Mutating a minibinder against a CARD domain-containing protein

The target is a CARD domain-containing protein from Plectus sambesii: MDELKQKAIKRHYANLVKCMNPLYVMDHLAHLLSLEDMELIRDSSSRPDKNRALLTMLFRQGEELKPFECFVEALKKTNQNHGNLAKDIIETYEHENGGVLADVPRTSLPAGEKTEHGLQM

The starting binder: GGKMIEFNLPIVLQVDDKWVALLWNLYENIDTEITGPDLTPEELLEKAKEELRKNGYEVEEKYKIVEKDDIWIKIKIYARR

In silico complex, binder last:
């Protein structure tokens, strides 16, 4: 997973470890996780242990598999409370990556002050 | 003298700008959230060591930083029982 995407999740790490429902979230991530990985998560003794294992496995996924985007979508599909976590993680990612000036070509700009968020090109 | 046991201690700066430490070891059944007002990562490390002492471990002074950046410090603490 991309370093800045990992950081956004880590800013919510304590809440995710404590409050995420690992089995429901994992059910929406079966395309990223091996059967062995899913078994390790199921066999962990507690919710925090399951959540730590799940997040570790997500961080290890290659960026080509889009693990951050898949994780955010899995949270949204689980329930409304997990959807709120997903929104907070996305806002964290956008806010923390939006403070750098962009070298984006500009041909016209709206009047007034603007702050752009996202990755630099 | 018991065997050397390795404990995991991620220390993370959360979105509320507070540092939190999450002390854990799967096989020792340790899983403790350590936090407080205005605590530094160093203070959280010392609180994690004290938590292990309360649980009957002799904690080594040496520890290992596995990962470190501006919001994440992953530490391994060594202790014996």
């Amino acid at each position: 997973m991309d370093e800045l995407k990992q950081k956004a999740i880590k800013r919510h790490y304590a809440n995710l470890v404590k409050c995420m429902n690992p089995l429901y979230v994992m059910d929406h991530l079966a395309h990223l996780l091996s059967l062995e990985d899913m078994e390790l998560i199921r066999d962990s003794s507690s919710r925090p242990d399951k959540n730590r294992a799940l997040l570790t496995m997500l961080f290890r996924q290659g960026e080509e598999l889009k693990p951050f985007e898949c994780f955010v979508e899995a949270l949204k599909k689980t329930n409304q409370n997990h959807g709120n976590l997903a929104k907070d993680i996305i806002e964290t990612y956008e806010h923390e990556n939006g403070g750098v000036l962009a070298d984006v070509p500009r041909t016209s700009l709206p009047a007034g002050e603007k702050t752009e968020h996202g990755l630099q090109m | 003298g018991g065997k050397m046991i390795e404990f995991n201690l991620p220390i993370v700066l959360q979105v509320d700008d507070k540092w939190v430490a999450l002390l854990w070891n799967l096989y020792e059944n340790i899983d403790t959230e350590i936090t407080g007002p205005d605590l530094t990562p160093e203070e959280l490390l010392e609180k994690a060591k004290e938590e292990l002492r309360k649980n009957g471990y002799e904690v080594e002074e040496k520890y290992k930083i596995v990962e470190k950046d501006d919001i994440w410090i992953k530490i391994k603490i060594y202790a014996r029982r």

All structures here are modelled, and every verdict on binding is a prediction drawn from them rather than a measurement.

1. The binder's Q14, on its first strand, hydrogen-bonds to the target's backbone from K10 to A14, while its W72 packs against target K10 and Y13. Does Q14->Y/W72->N make the binder less sticky? Yes, far less, by prediction. The mutant finds no reliable pose. Tyrosine may crowd the target's helix, or asparagine may leave Y13 uncovered.

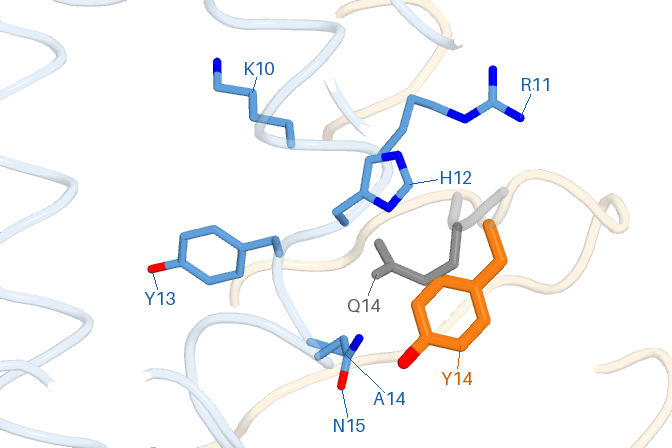
Q14->Y laid onto the parent's pose beside target K10 to N15, with the old side chain gray, the new one orange and the target blue. Here and below, any dashes link polar atoms that lie close in one sampled model; the text counts only contacts that most of the models share.

2. Binder Q14 again starts against that helix, and W24, on the second strand, rests on target R52. Does Q14->A/W24->Y enhance binding? Yes, the predicted gain is large, and this mutant becomes the parent. The pose shifts: A14 keeps just the backbone hydrogen bond to target R11, Y24 still rests on R52, and binder V12 leaves target Y13. Smaller side chains may let the sheet settle better, though neither mutation can be credited alone.

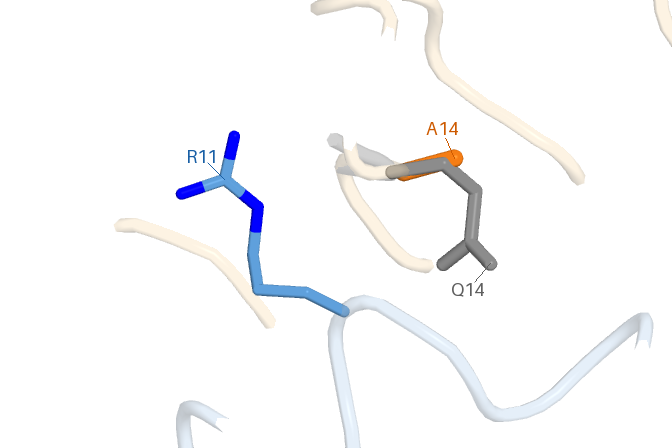
Q14->A near target R11, with the old binder laid onto the new pose.

3. N55, in the binder's helix, has no lasting contact with the target. Is N55->R affinity-enhancing, affinity-reducing or neutral? Strongly affinity-reducing, as computed. Arginine finds no steady partner either, yet the pose moves. The contacts do not explain the loss.

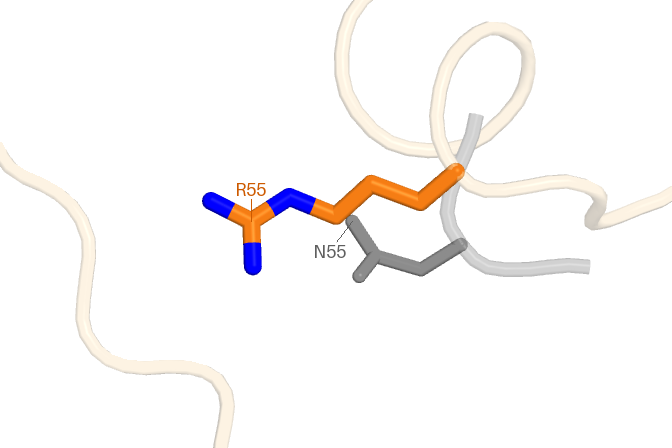
N55->R, with no target residue close enough to draw.

4. Binder L22 lies against target Y13 and A14, and D70, in a loop, forms a salt bridge with target K7. Does L22->Y/D70->W bind less or more avidly than the parent? Much less avidly, in the prediction. No dependable pose emerges. Tryptophan cannot pair with the lysine's charge, and tyrosine may not fit the leucine's space; either could be responsible.

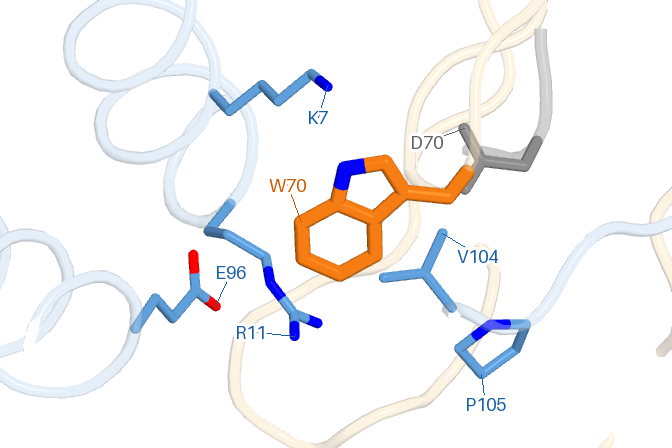
D70->W with target K7, R11, E96, V104 and P105.

5. The binder's loop residue L26 leans on target D49. Is L26->S an improvement or a regression? Neither: it is predicted to perform about on par, and the parent stays. Serine hydrogen-bonds to D49 in a shifted pose. A hydroxyl suits a carboxylate, but that gain may only offset the lost packing.

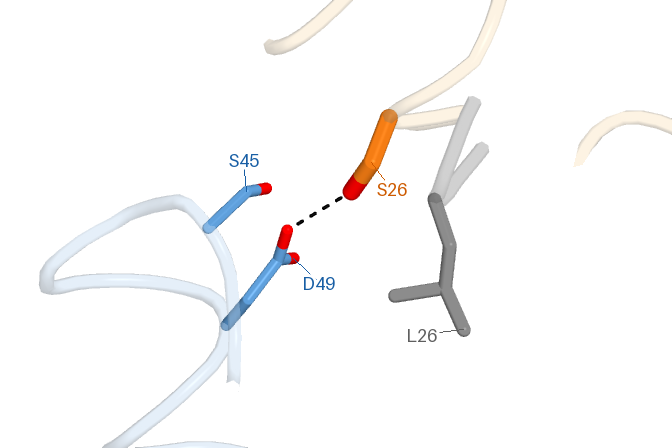
L26->S with target S45 and D49.

6. Binder Y24 packs against target R52, while I73, on the fifth strand, makes no steady contact. How would you describe the impact of Y24->F/I73->V? Most likely very negative, going by the model. The pose shifts, with F24 still on R52 and V73 still without a partner. The tyrosine hydroxyl may matter, or the shorter residue at 73 may loosen the binder's fold.

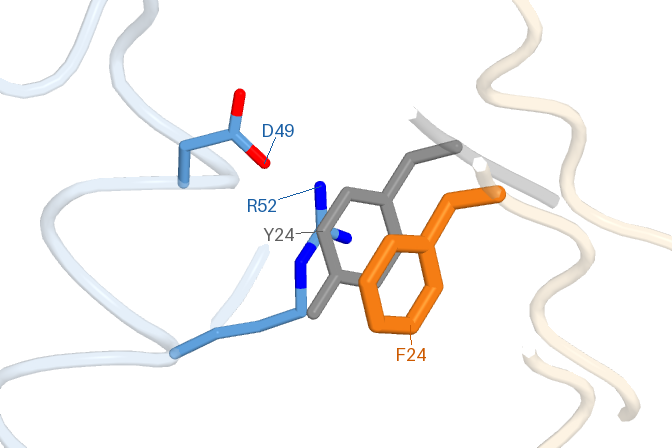
Y24->F with target D49 and R52.

7. In a binder loop, Y63 hydrogen-bonds to the backbone of L119, near the target's C-terminus. Does Y63->Q leave the binder less sticky? Yes, it is predicted to be less sticky. Glutamine instead touches target G118 and bonds to its backbone, and the pose changes. Chain ends are often mobile, so this exchange is an uncertain explanation.

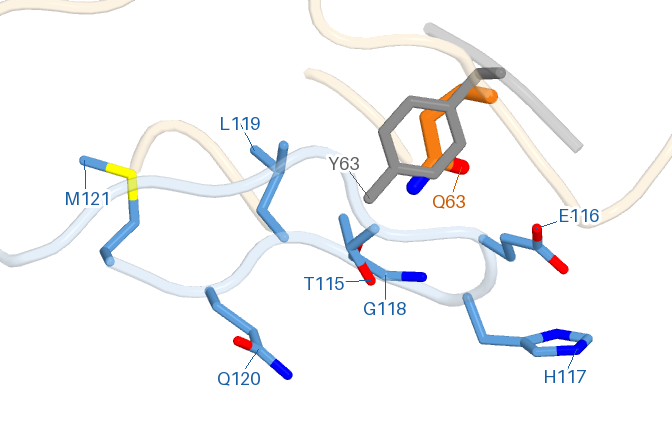
Y63->Q beside target T115 to M121.

8. Binder V15 makes a backbone-to-backbone hydrogen bond with target R11 and nestles against R11 and H12; W72 covers target K10 and Y13. Does V15->I/W72->Y enhance binding? No, predicted binding falls sharply. These conservative mutations leave no trustworthy pose. Perhaps position 15 has no room for another carbon, or position 72 needs the broad indole ring.

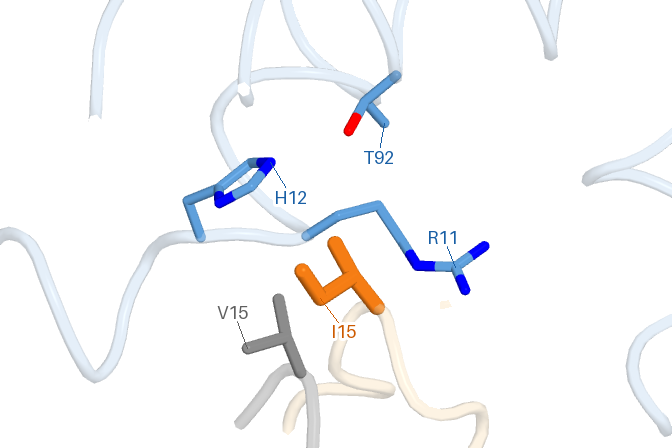
V15->I with target R11, H12 and T92.

9. Binder L22 sits on target Y13 and A14, and I73 has no regular target partner. Does L22->V/I73->V raise affinity, lower it or leave it alone? It lowers the computed affinity greatly. V22 only grazes target A14 and R52, although binder P10 now meets Y13. Valine seems too short to fill the site, but I73->V appears in both this loss and mutant 6, so it may share the blame.

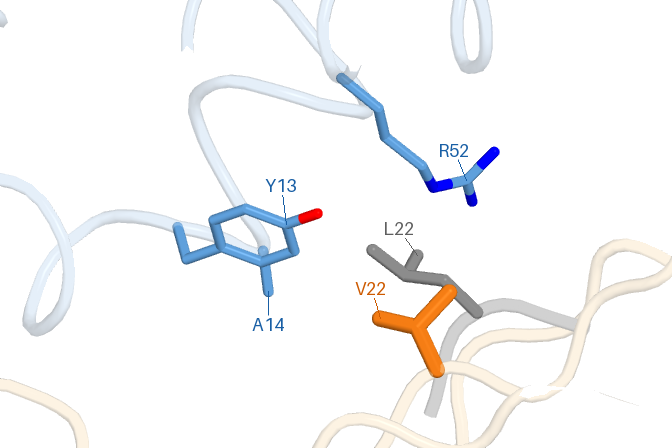
L22->V with target Y13, A14 and R52.

10. Binder V15 holds target R11 through its backbone and packs against R11 and H12. Does V15->S bind less or more avidly? Less avidly, the model predicts. In an altered pose, serine keeps the backbone bond but loses the packing. This single mutation suggests that valine's nonpolar branches contribute in their own right.

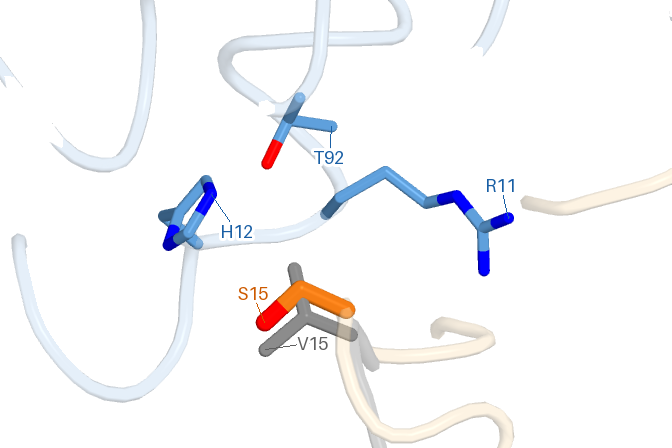
V15->S with target R11, H12 and T92.

11. Binder D17 forms a salt bridge with target R11, and I71 lies across target K7, K10 and R11. Is D17->E/I71->L an improvement or a regression? A large predicted regression. The mutant has no well-defined pose. Charge and hydrophobicity are preserved, so reach or shape probably matters at one or both positions.

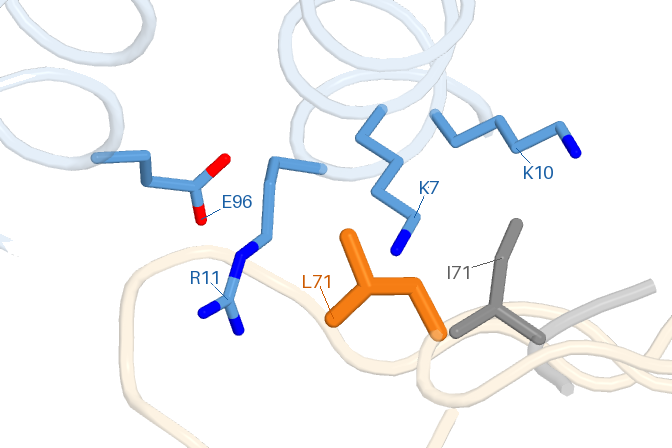
I71->L with target K7, K10, R11 and E96.

12. Binder L26 touches target D49, while N29, on the third strand, has no stable contact. What is the impact of L26->S/N29->G? Positive, according to the prediction, and this mutant is the new parent. The pose adjusts and S26 again bonds to D49, while G29 gains no partner. Since L26->S alone was about neutral, glycine seems to help, by itself or with serine, perhaps by easing the neighbouring turn.

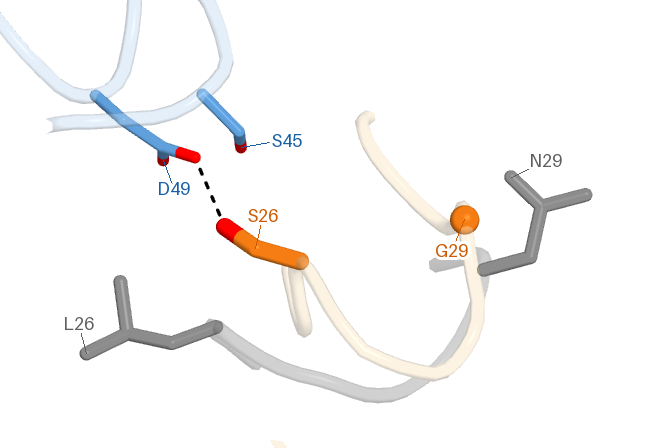
L26->S/N29->G with target S45 and D49.

13. Binder Y24 rests on target R52, and D31 forms a salt bridge with that arginine while sitting near the like-charged target D49. Is the binder less sticky with Y24->L/D31->S? Yes, it is expected to be much less sticky. L24 merely brushes target P48, D49 and R52, and S31 hardly reaches P48. New packing of binder P10 on target Y13 and binder L22 on target V17 does not compensate. Losing both grips on R52 probably outweighs any relief from repulsion.

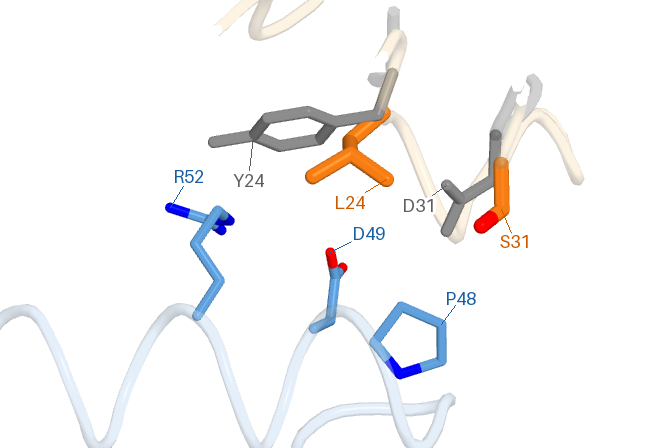
Y24->L/D31->S with target P48, D49 and R52.

14. Binder D17 pairs with target R11, and Y24 lies on target R52. Does D17->E/Y24->M enhance binding? No, it greatly reduces modelled binding. Both contacts survive, but binder A14 loses its backbone hydrogen bond to R11. The longer glutamate may displace the first strand, or methionine may be a poor substitute for a flat ring against arginine.

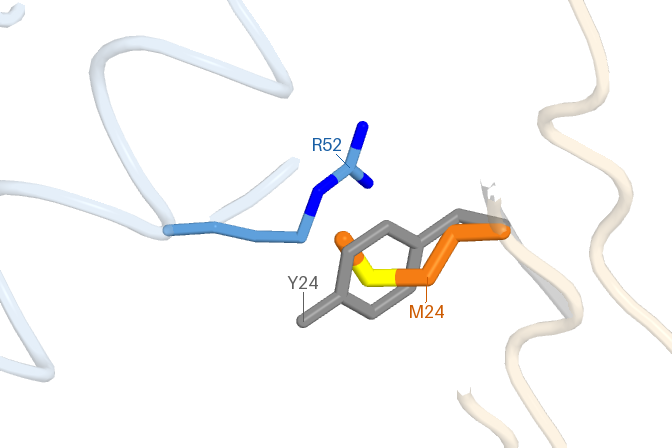
Y24->M near target R52, with the old binder laid onto the new pose.

15. E42, in the binder's helix, does not consistently touch the target. Is E42->N affinity-enhancing, affinity-reducing or neutral? Roughly neutral by prediction, so the parent is kept. Asparagine makes no lasting contact either, which suggests that this charge matters little.

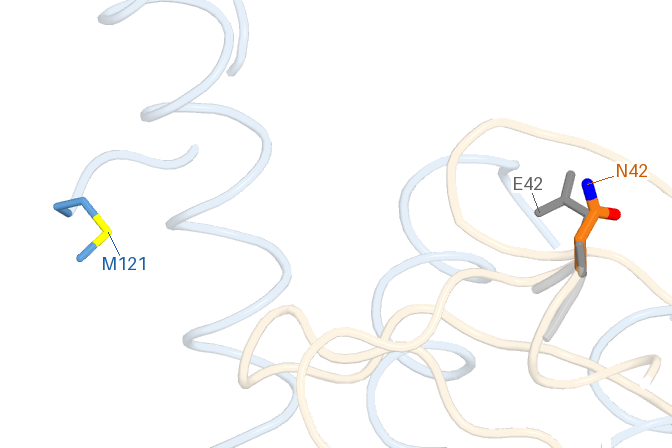
E42->N with target M121.

16. P10, on the binder's first strand, only skims target Y13. Does P10->V bind less or more avidly than the parent? More avidly, as modelled, and the mutation is kept. Valine packs against Y13, while the pose shifts and binder I71 lets go of target K10. Valine suits a strand better than proline does and probably offers the ring a better nonpolar surface.

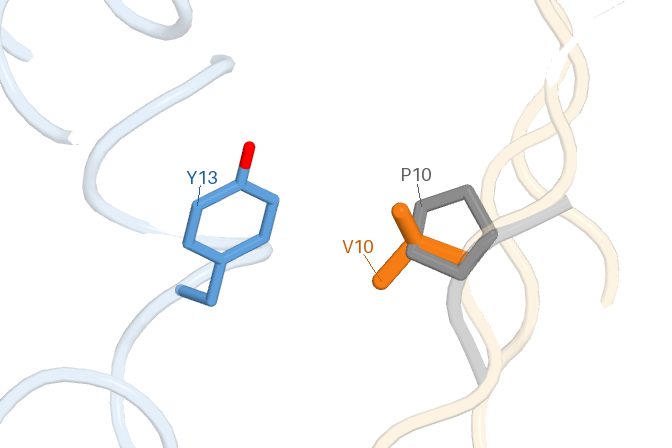
P10->V with target Y13.

The best design carries P10->V/Q14->A/W24->Y/L26->S/N29->G and is predicted to bind far better than the start, with a confidently modelled interface: GGKMIEFNLVIVLAVDDKWVALLYNSYEGIDTEITGPDLTPEELLEKAKEELRKNGYEVEEKYKIVEKDDIWIKIKIYARR

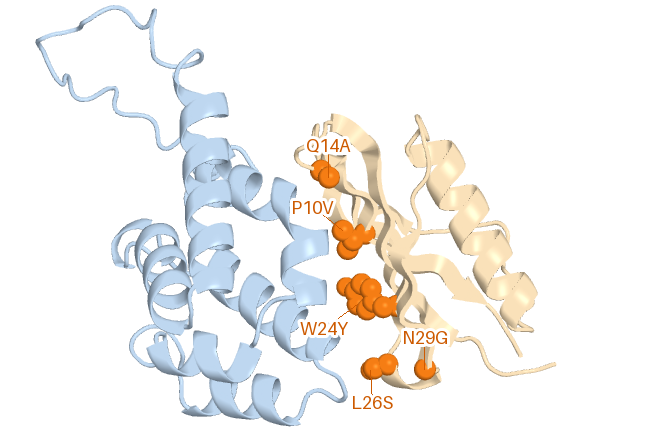
The final complex, with the target pale blue, the binder pale orange and the side chains that differ from the start as orange spheres.

What does this target want from a binder? Along its K7 to K18 helix, the predictions favor backbone hydrogen bonds to R11 from binder positions 13 to 15, with a small alanine at 14 and a nonpolar valine at 15. Target Y13 takes hydrophobic cover from binder V10, L22 and W72, while V12 and I71 pack on the neighbouring lysines and arginine. Acidic binder residues meet the target's positive charges: D70 with K7, D17 with R11, E33 with K18 and D31 with R52. Around target D49 and R52, the favored arrangement is tyrosine at binder position 24 and serine at 26, accompanied by glycine at 29.

The predictions argue against serine at 15, arginine at 55 and glutamine at 63. They also discourage resizing L22, W72 or I73, replacing Y24 with phenylalanine, leucine or methionine, and removing or lengthening the salt-bridging aspartates. These latter warnings come from paired mutations, so each is less certain on its own.